Student: The target is a bacterial thioredoxin family protein: MKVTIQYFEGCPHWRIADARLRSVLRDLSRNDVHVSLELIESPDHAARVGFHGSPTVLVDGRDPFATGAEPGGMTCRVYATEEGRQGAPTEAQLRTLFTDDKVRNPPN
The starting binder is a nanobody, numbered sequentially along its chain: DVQLVESGGGLVQAGGSLRVSCAASGRISFVIIMGWFRQAPGKEREFVAAISRVVGSTYYADSVKGRFTISRDSAKNTVYLQMNSLKPEDTAVYYCAARSTGELKGLYDPSEYDYWGQGTQVTVSS

Co-folded model of the target and the binder:
């Protein structure tokens, strides 16, 4: 599994996203997840990759937080969270992406 | 590689209540919106309700609004559909479904859902 944090230097909230993501993966013992950073260097670069704003968290190339309302481009992204609007996903939101089902009836 | 397993269906009298559940397992990062569709005999599969597993926002078909409540168990990747004030018209097979995107375009369209459960029968007697 690959996770990419896309960012641009004008929006420092990627540092918060990176720290939260690494804390979540450590807590869940997900050593199988490879995390990389992708610096978005220009508006043309942002357009080529369909950048949703800084930071964007891609899980295997998909943005799990996208709703279709993202303005895109070289912008600071706002996340709707259970704690209000933030510049990065919460640890609780990130946990939902990496927690396997631990309790269910026997596998069929 | 995503599995959805429904439970909790059954027979109930009109005016009664029933709760169905759906447990998701496998590649959980692909399970962003979970929802319920239903199919009565001779009819097309129709949207009932959905919830974002990540954000927690909820969505309802007009026909069930105020009677049904969708919720999630944040610890277990399980969603619930509480069905109150049941009517014979609610009789159907209820299918759990999931999509790998949080985009709301196509939310009501079964063809826009990537993963499906086997269904659970709900029968409301008059």
């Amino acid at each position: 599994m690959k996770v990419t944090i896309q960012y641009f230097e004008g929006c420092p909230h990627w540092r918060i996203a990176d720290a939260r993501l690494r804390s979540v993966l450590r807590d869940l013992s997900r050593n199988d997840v490879h995390v990389s950073l992708e610096l978005i260097e220009s508006p043309d670069h942002a357009a080529r990759v369909g950048f949703h704003g800084s930071p964007t968290v891609l899980v295997d190339g998909r943005d799990p937080f996208a709703t279709g309302a993202e303005p895109g481009g070289m912008t600071c992204r706002v996340y709707a969270t259970e704690e209000g609007r933030q510049g990065a996903p919460t640890e609780a939101q990130l946990r939902t992406l990496f927690t396997d089902d631990k309790v269910r009836n026997p596998p069929n | 590689d995503v599995q959805l397993v429904e439970s909790g269906g059954g027979l109930v009298q009109a005016g009664g209540s029933l709760r169905v559940s759906c447990a998701a397992s496998g590649r959980i990062s692909f399970v962003i919106i979970m929802g319920w569709f239903r199919q009565a005999p001779g009819k097309e599969r129709e949207f009932v309700a959905a919830i974002s597993r990540v954000v927690g926002s909820t969505y309802y078909a007009d026909s069930v609004k105020g009677r049904f409540t969708i919720s999630r168990d944040s610890a277990k990747n399980t969603v619930y559909l509480q069905m109150n004030s049941l009517k014979p018209e609610d009789t159907a097979v209820y299918y759990c479904a999931a999509r790998s995107t949080g985009e709301l375009k196509g939310l009501y369209d079964p063809s826009e859902y990537d993963y499906w459960g086997q269904g659970t029968q709900v029968t409301v007697s008059s």
Where do they meet?

Tutor: Mainly on the target's loop from R62 to G68, the helix bearing Q93, T96 and L97, and the tail from T99 onward. All structures and binding effects here are computed, not measured. Each round mutates the best design so far, the parent sequence.

Student: Binder I32 in CDR1 rests on target P64. Binder E103 in CDR3 contacts target T67 and G68 and makes a backbone hydrogen bond with A66. Which way does affinity move with I to W at position 32 and E to H at position 103?

Tutor: Sharply downward, in the prediction, with no reliable binding arrangement. Tryptophan may crowd P64, but either mutation could be responsible.

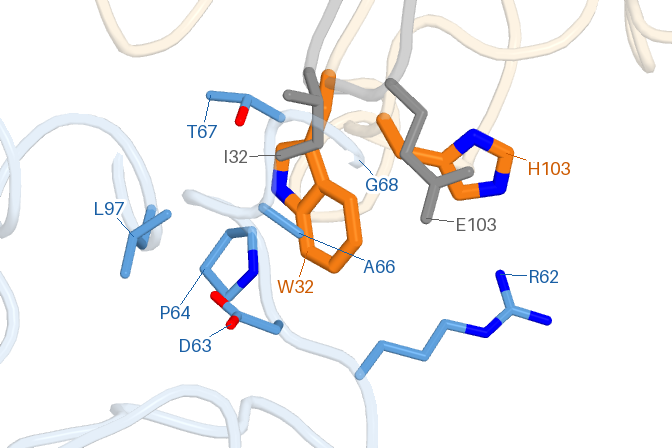
I to W at 32 and E to H at 103 near target P64 and A66 to G68, with old side chains gray, new ones orange and target residues blue. Throughout, dashed lines are the polar contacts of just the one model drawn; the text goes by what most predictions agree on, which may be fewer bonds.

Student: Assume E to Y at position 103 alone, beside those same target residues. Is binding predicted to drop?

Tutor: No, it stays about level, and the parent stands. Tyrosine lies against A66, T67 and G68 without the backbone bond, so glutamate's charge seems dispensable.

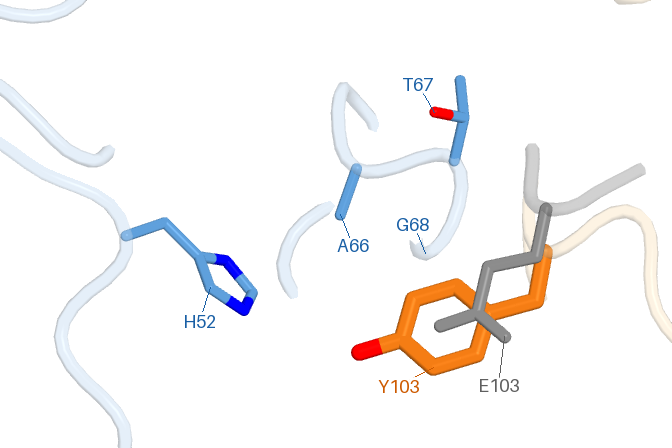
E to Y at 103, with target H52, A66, T67 and G68.

Student: Binder F30 in CDR1 leans on target R62. Binder R53 in CDR2 contacts target T96 and hydrogen-bonds to its backbone. Would you expect F to M at position 30 with R to Y at position 53 to destabilise the complex?

Tutor: Yes, likely by a lot, and the binder's placement becomes uncertain. Losing either the ring against R62 or arginine's bond could matter.

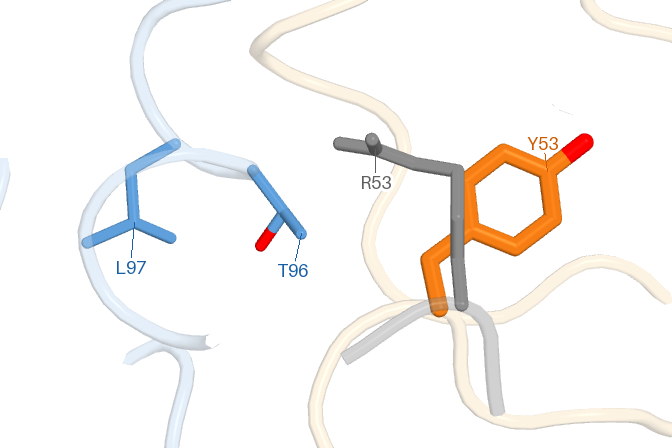
R to Y at 53, with target T96 and L97.

Student: Binder S100 in CDR3 only grazes target R62. Does S to N at position 100, with R to P at position 53 beside target T96, make association less stable?

Tutor: Yes, far less in the model, with no dependable fit. Proline cannot donate arginine's hydrogen bond, though the two effects cannot be separated.

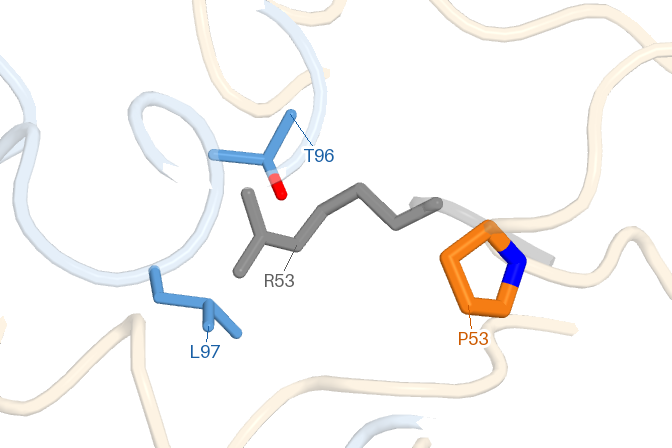
R to P at 53, overlaid on the parent's pose, with target T96 and L97.

Student: Where does affinity go with I to G at position 32 and E to G at position 103, removing the side chains facing target P64 and T67?

Tutor: Predicted affinity falls steeply, and no clear arrangement emerges. Glycines offer little contact surface and loosen loops, which could hurt at either position.

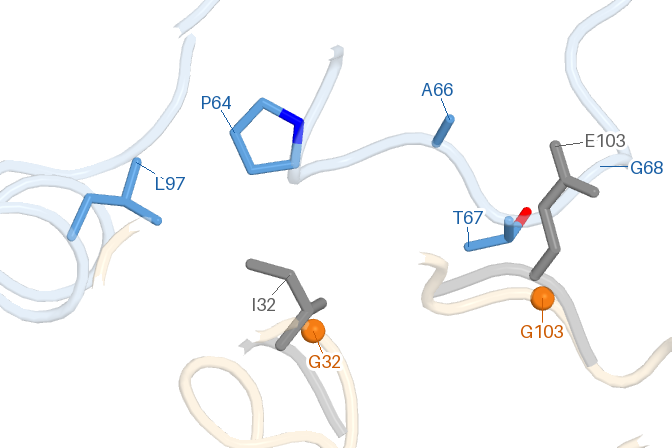
Glycines replacing I32 and E103, overlaid on the parent's pose, with target P64, A66 to G68 and L97.

Student: Assume F to W at position 30, against target R62, and R to F at position 53, against T96. Is binding predicted to drop?

Tutor: Yes, greatly, leaving the docking unresolved. Position 30 stays aromatic, but arginine changes too, so I cannot judge tryptophan itself.

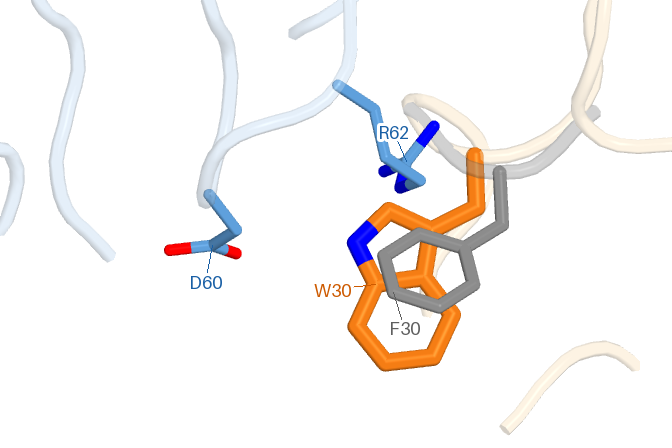
F to W at 30, overlaid on the parent's pose, with target D60 and R62.

Student: Would I to L at position 32 alone, on target P64, destabilise the complex?

Tutor: Yes, severely by prediction, with no trustworthy placement. Leucine has the same size and greasiness but branches farther from the backbone, so shape probably matters here.

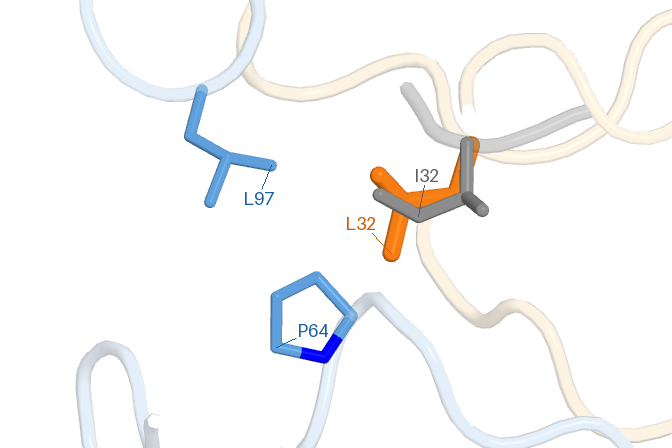
I to L at 32, with target P64 and L97.

Student: Binder L104 in CDR3 brushes target T67. Does L to Q at position 104, with R to I at position 53 beside target T96, make association less stable?

Tutor: Yes, it is computed to be much less stable, with no settled geometry. Isoleucine's side chain cannot bond to T96, but glutamine may share the blame.

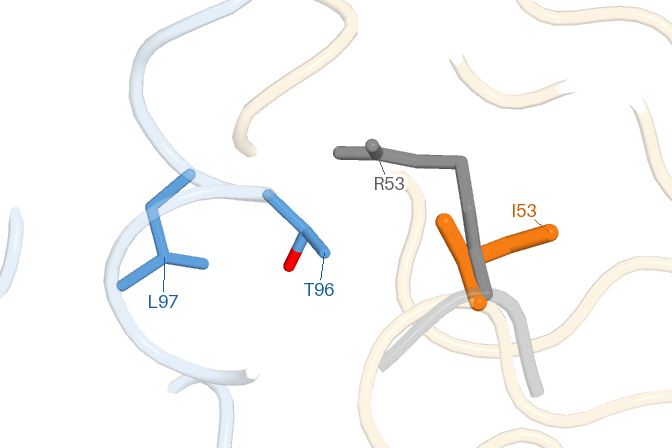
R to I at 53, with target T96 and L97.

Student: Binder G26 in CDR1 lightly touches target D100. Which way does affinity move with G to N at position 26?

Tutor: Downward in the prediction, though less drastically, and the placement is again doubtful. The slight original contact doesn't explain it; perhaps the loop needs glycine's flexibility.

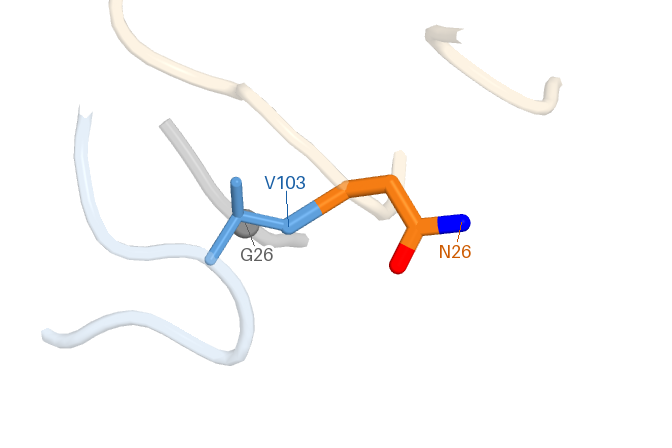
G to N at 26, with target V103.

Student: Assume R to L at position 53 alone, where arginine bonds to target T96. Is binding predicted to drop?

Tutor: Yes, heavily, without a credible docking. This isolates position 53. Every replacement tried lacks arginine's long, charged hydrogen-bond donor, which plausibly suits an exposed backbone carbonyl near a helix's end.

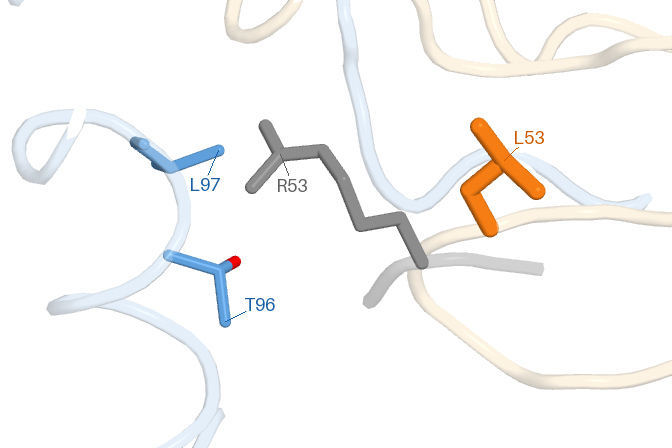
R to L at 53, with target T96 and L97.

Student: Binder V54 in CDR2 sits against target F65 and Q93. Would V to P at position 54 destabilise the complex?

Tutor: No, the complex is likely stabilised a great deal, and this becomes the parent sequence. Proline contacts F65 and L97, and its backbone hydrogen-bonds to Q93. Its ring probably suits that hydrophobic patch while bracing the loop.

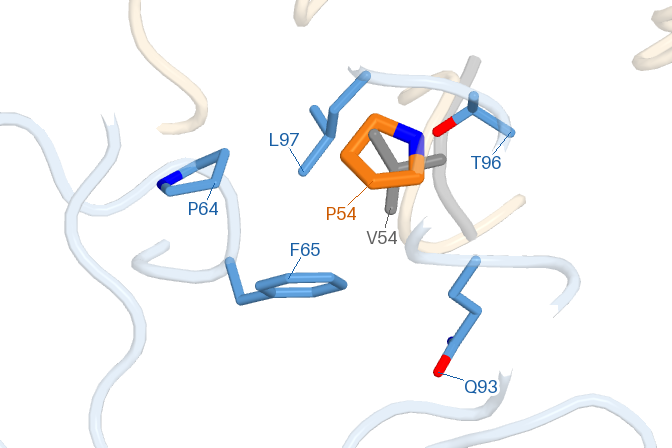
V to P at 54, with target P64, F65, Q93, T96 and L97.

Student: Binder I28 in CDR1 now rests on target T99, while binder S52 in CDR2 has no consistent contact. Do I to M at position 28 and S to H at position 52 make association less stable?

Tutor: No, modelled association becomes more stable, and both carry forward. Methionine keeps the T99 contact, histidine skims target P64 to T67, and the binder's framework N77 gains a hydrogen bond to T99. The fit may be snugger, but neither mutation earns sole credit.

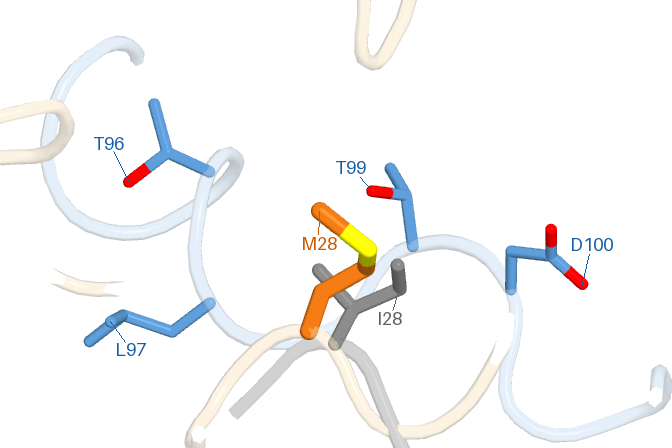
I to M at 28, with target T96, L97, T99 and D100.

Student: Binder P54 contacts target F65 and L97 and bonds to Q93. Where does affinity go with P to I at position 54?

Tutor: Downward, as predicted, so proline stays. Isoleucine touches F65, Q93, T96 and L97, and binder H52 and E103 gain bonds to the target loop. However, the Q93 bond goes, as do binder R53's packing on T96 and N77's added bond. Proline's constrained backbone probably matters more than bulk.

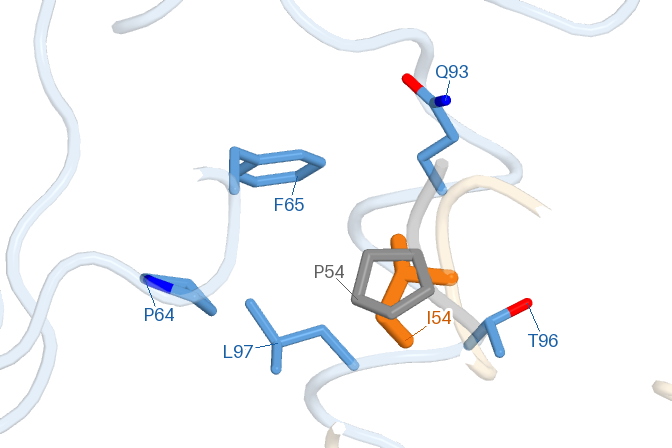
P to I at 54, with target P64, F65, Q93, T96 and L97.

Student: Binder G102 in CDR3 just brushes target A66 and T67. Assume G to Q at position 102. Is binding predicted to drop?

Tutor: Yes, sharply. Glutamine reaches target D63 and A66, and binder H52 engages the target loop more closely. But binder E103 loses its contact with T67, and L104 its backbone bond there. The side chain seems to displace CDR3.

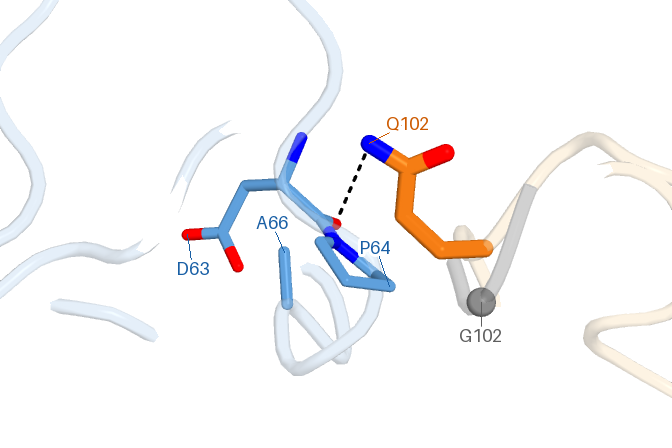
G to Q at 102, with target D63, P64 and A66.

Student: Would G to L at position 102, in that same spot by target A66 and T67, destabilise the complex?

Tutor: Yes, likely by a large margin. Leucine meets T67 and binder H52 bonds to target P64, but binder E103 leaves T67 and S100 loses its backbone bond to target R62. Polar and greasy replacements both suffer, suggesting this turn needs glycine's smallness or flexibility.

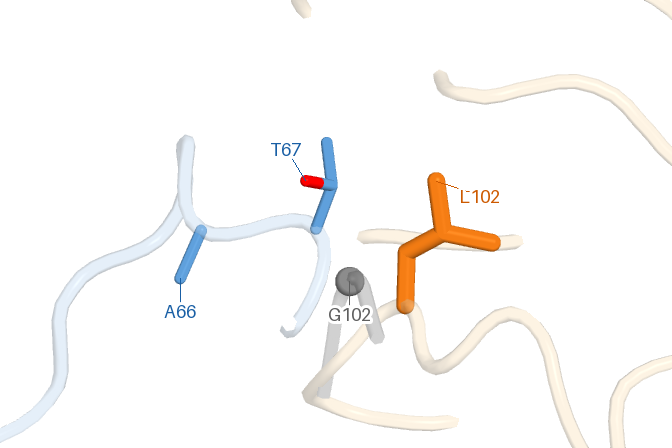
G to L at 102, with target A66 and T67.

Student: In this parent, binder E103 lies against target T67. Does E to Y at position 103 make association less stable?

Tutor: No, predicted stability is about the same, and glutamate stays. Tyrosine covers A66 to G68, and binder H52 bonds to target P64's backbone. Again, broader contact brings no evident benefit.

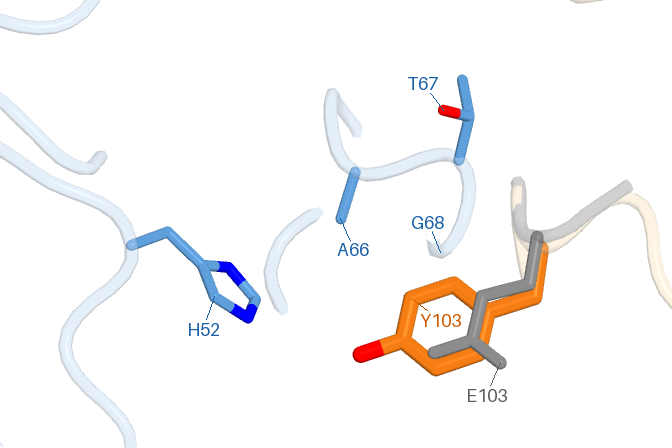
E to Y at 103, with target H52 and A66 to G68.

Student: Binder S100 now hydrogen-bonds to target R62 through both backbone and side chain. Which way does affinity move with S to T at position 100?

Tutor: Upward in the prediction, and threonine is kept. It only grazes R62, so the contacts don't explain the gain. Its branched side chain might steady CDR3.

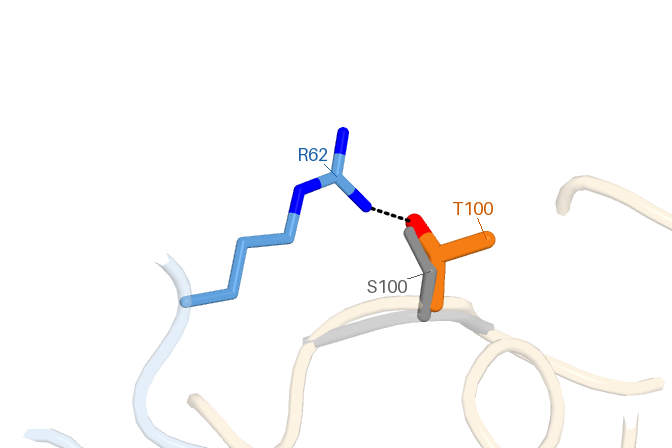
S to T at 100, with target R62.

Student: Which design is best overall?

Tutor: The one with M28, H52, P54 and T100, predicted to bind far better than the start, with a confidently modelled interface: DVQLVESGGGLVQAGGSLRVSCAASGRMSFVIIMGWFRQAPGKEREFVAAIHRPVGSTYYADSVKGRFTISRDSAKNTVYLQMNSLKPEDTAVYYCAARTTGELKGLYDPSEYDYWGQGTQVTVSS

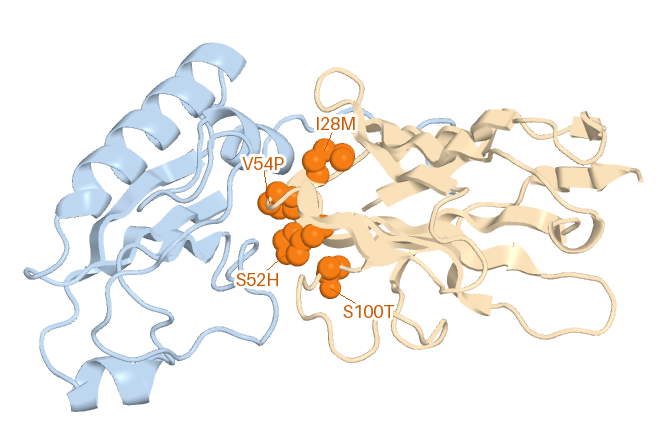
The final complex, with the target pale blue, the binder pale orange and side chains changed from the start as orange spheres.

Student: What does this target want from a binder?

Tutor: The predictions favor arginine at binder position 53 to bond with target T96, proline at 54 against F65 and L97, and isoleucine at 32 on P64. They favor glycine at 26 and 102, threonine at 100, and M28 and H52 as a pair. Position 103 accepts glutamate or tyrosine, while F30 never changes alone, leaving its role uncertain.

Backbone bonds support the final model: binder G26 with target D101, M28 with D100, S29 with L97, P54 and V55 with Q93, and L104 with T67. Binder R27 forms a salt bridge with target D60, while framework Q3 and N77 hold the target's tail.

The predictions argue against a hydrophobic replacement at 53, even a similar-sized swap at 32, bulk at 102, and adding contacts at the expense of loop shape.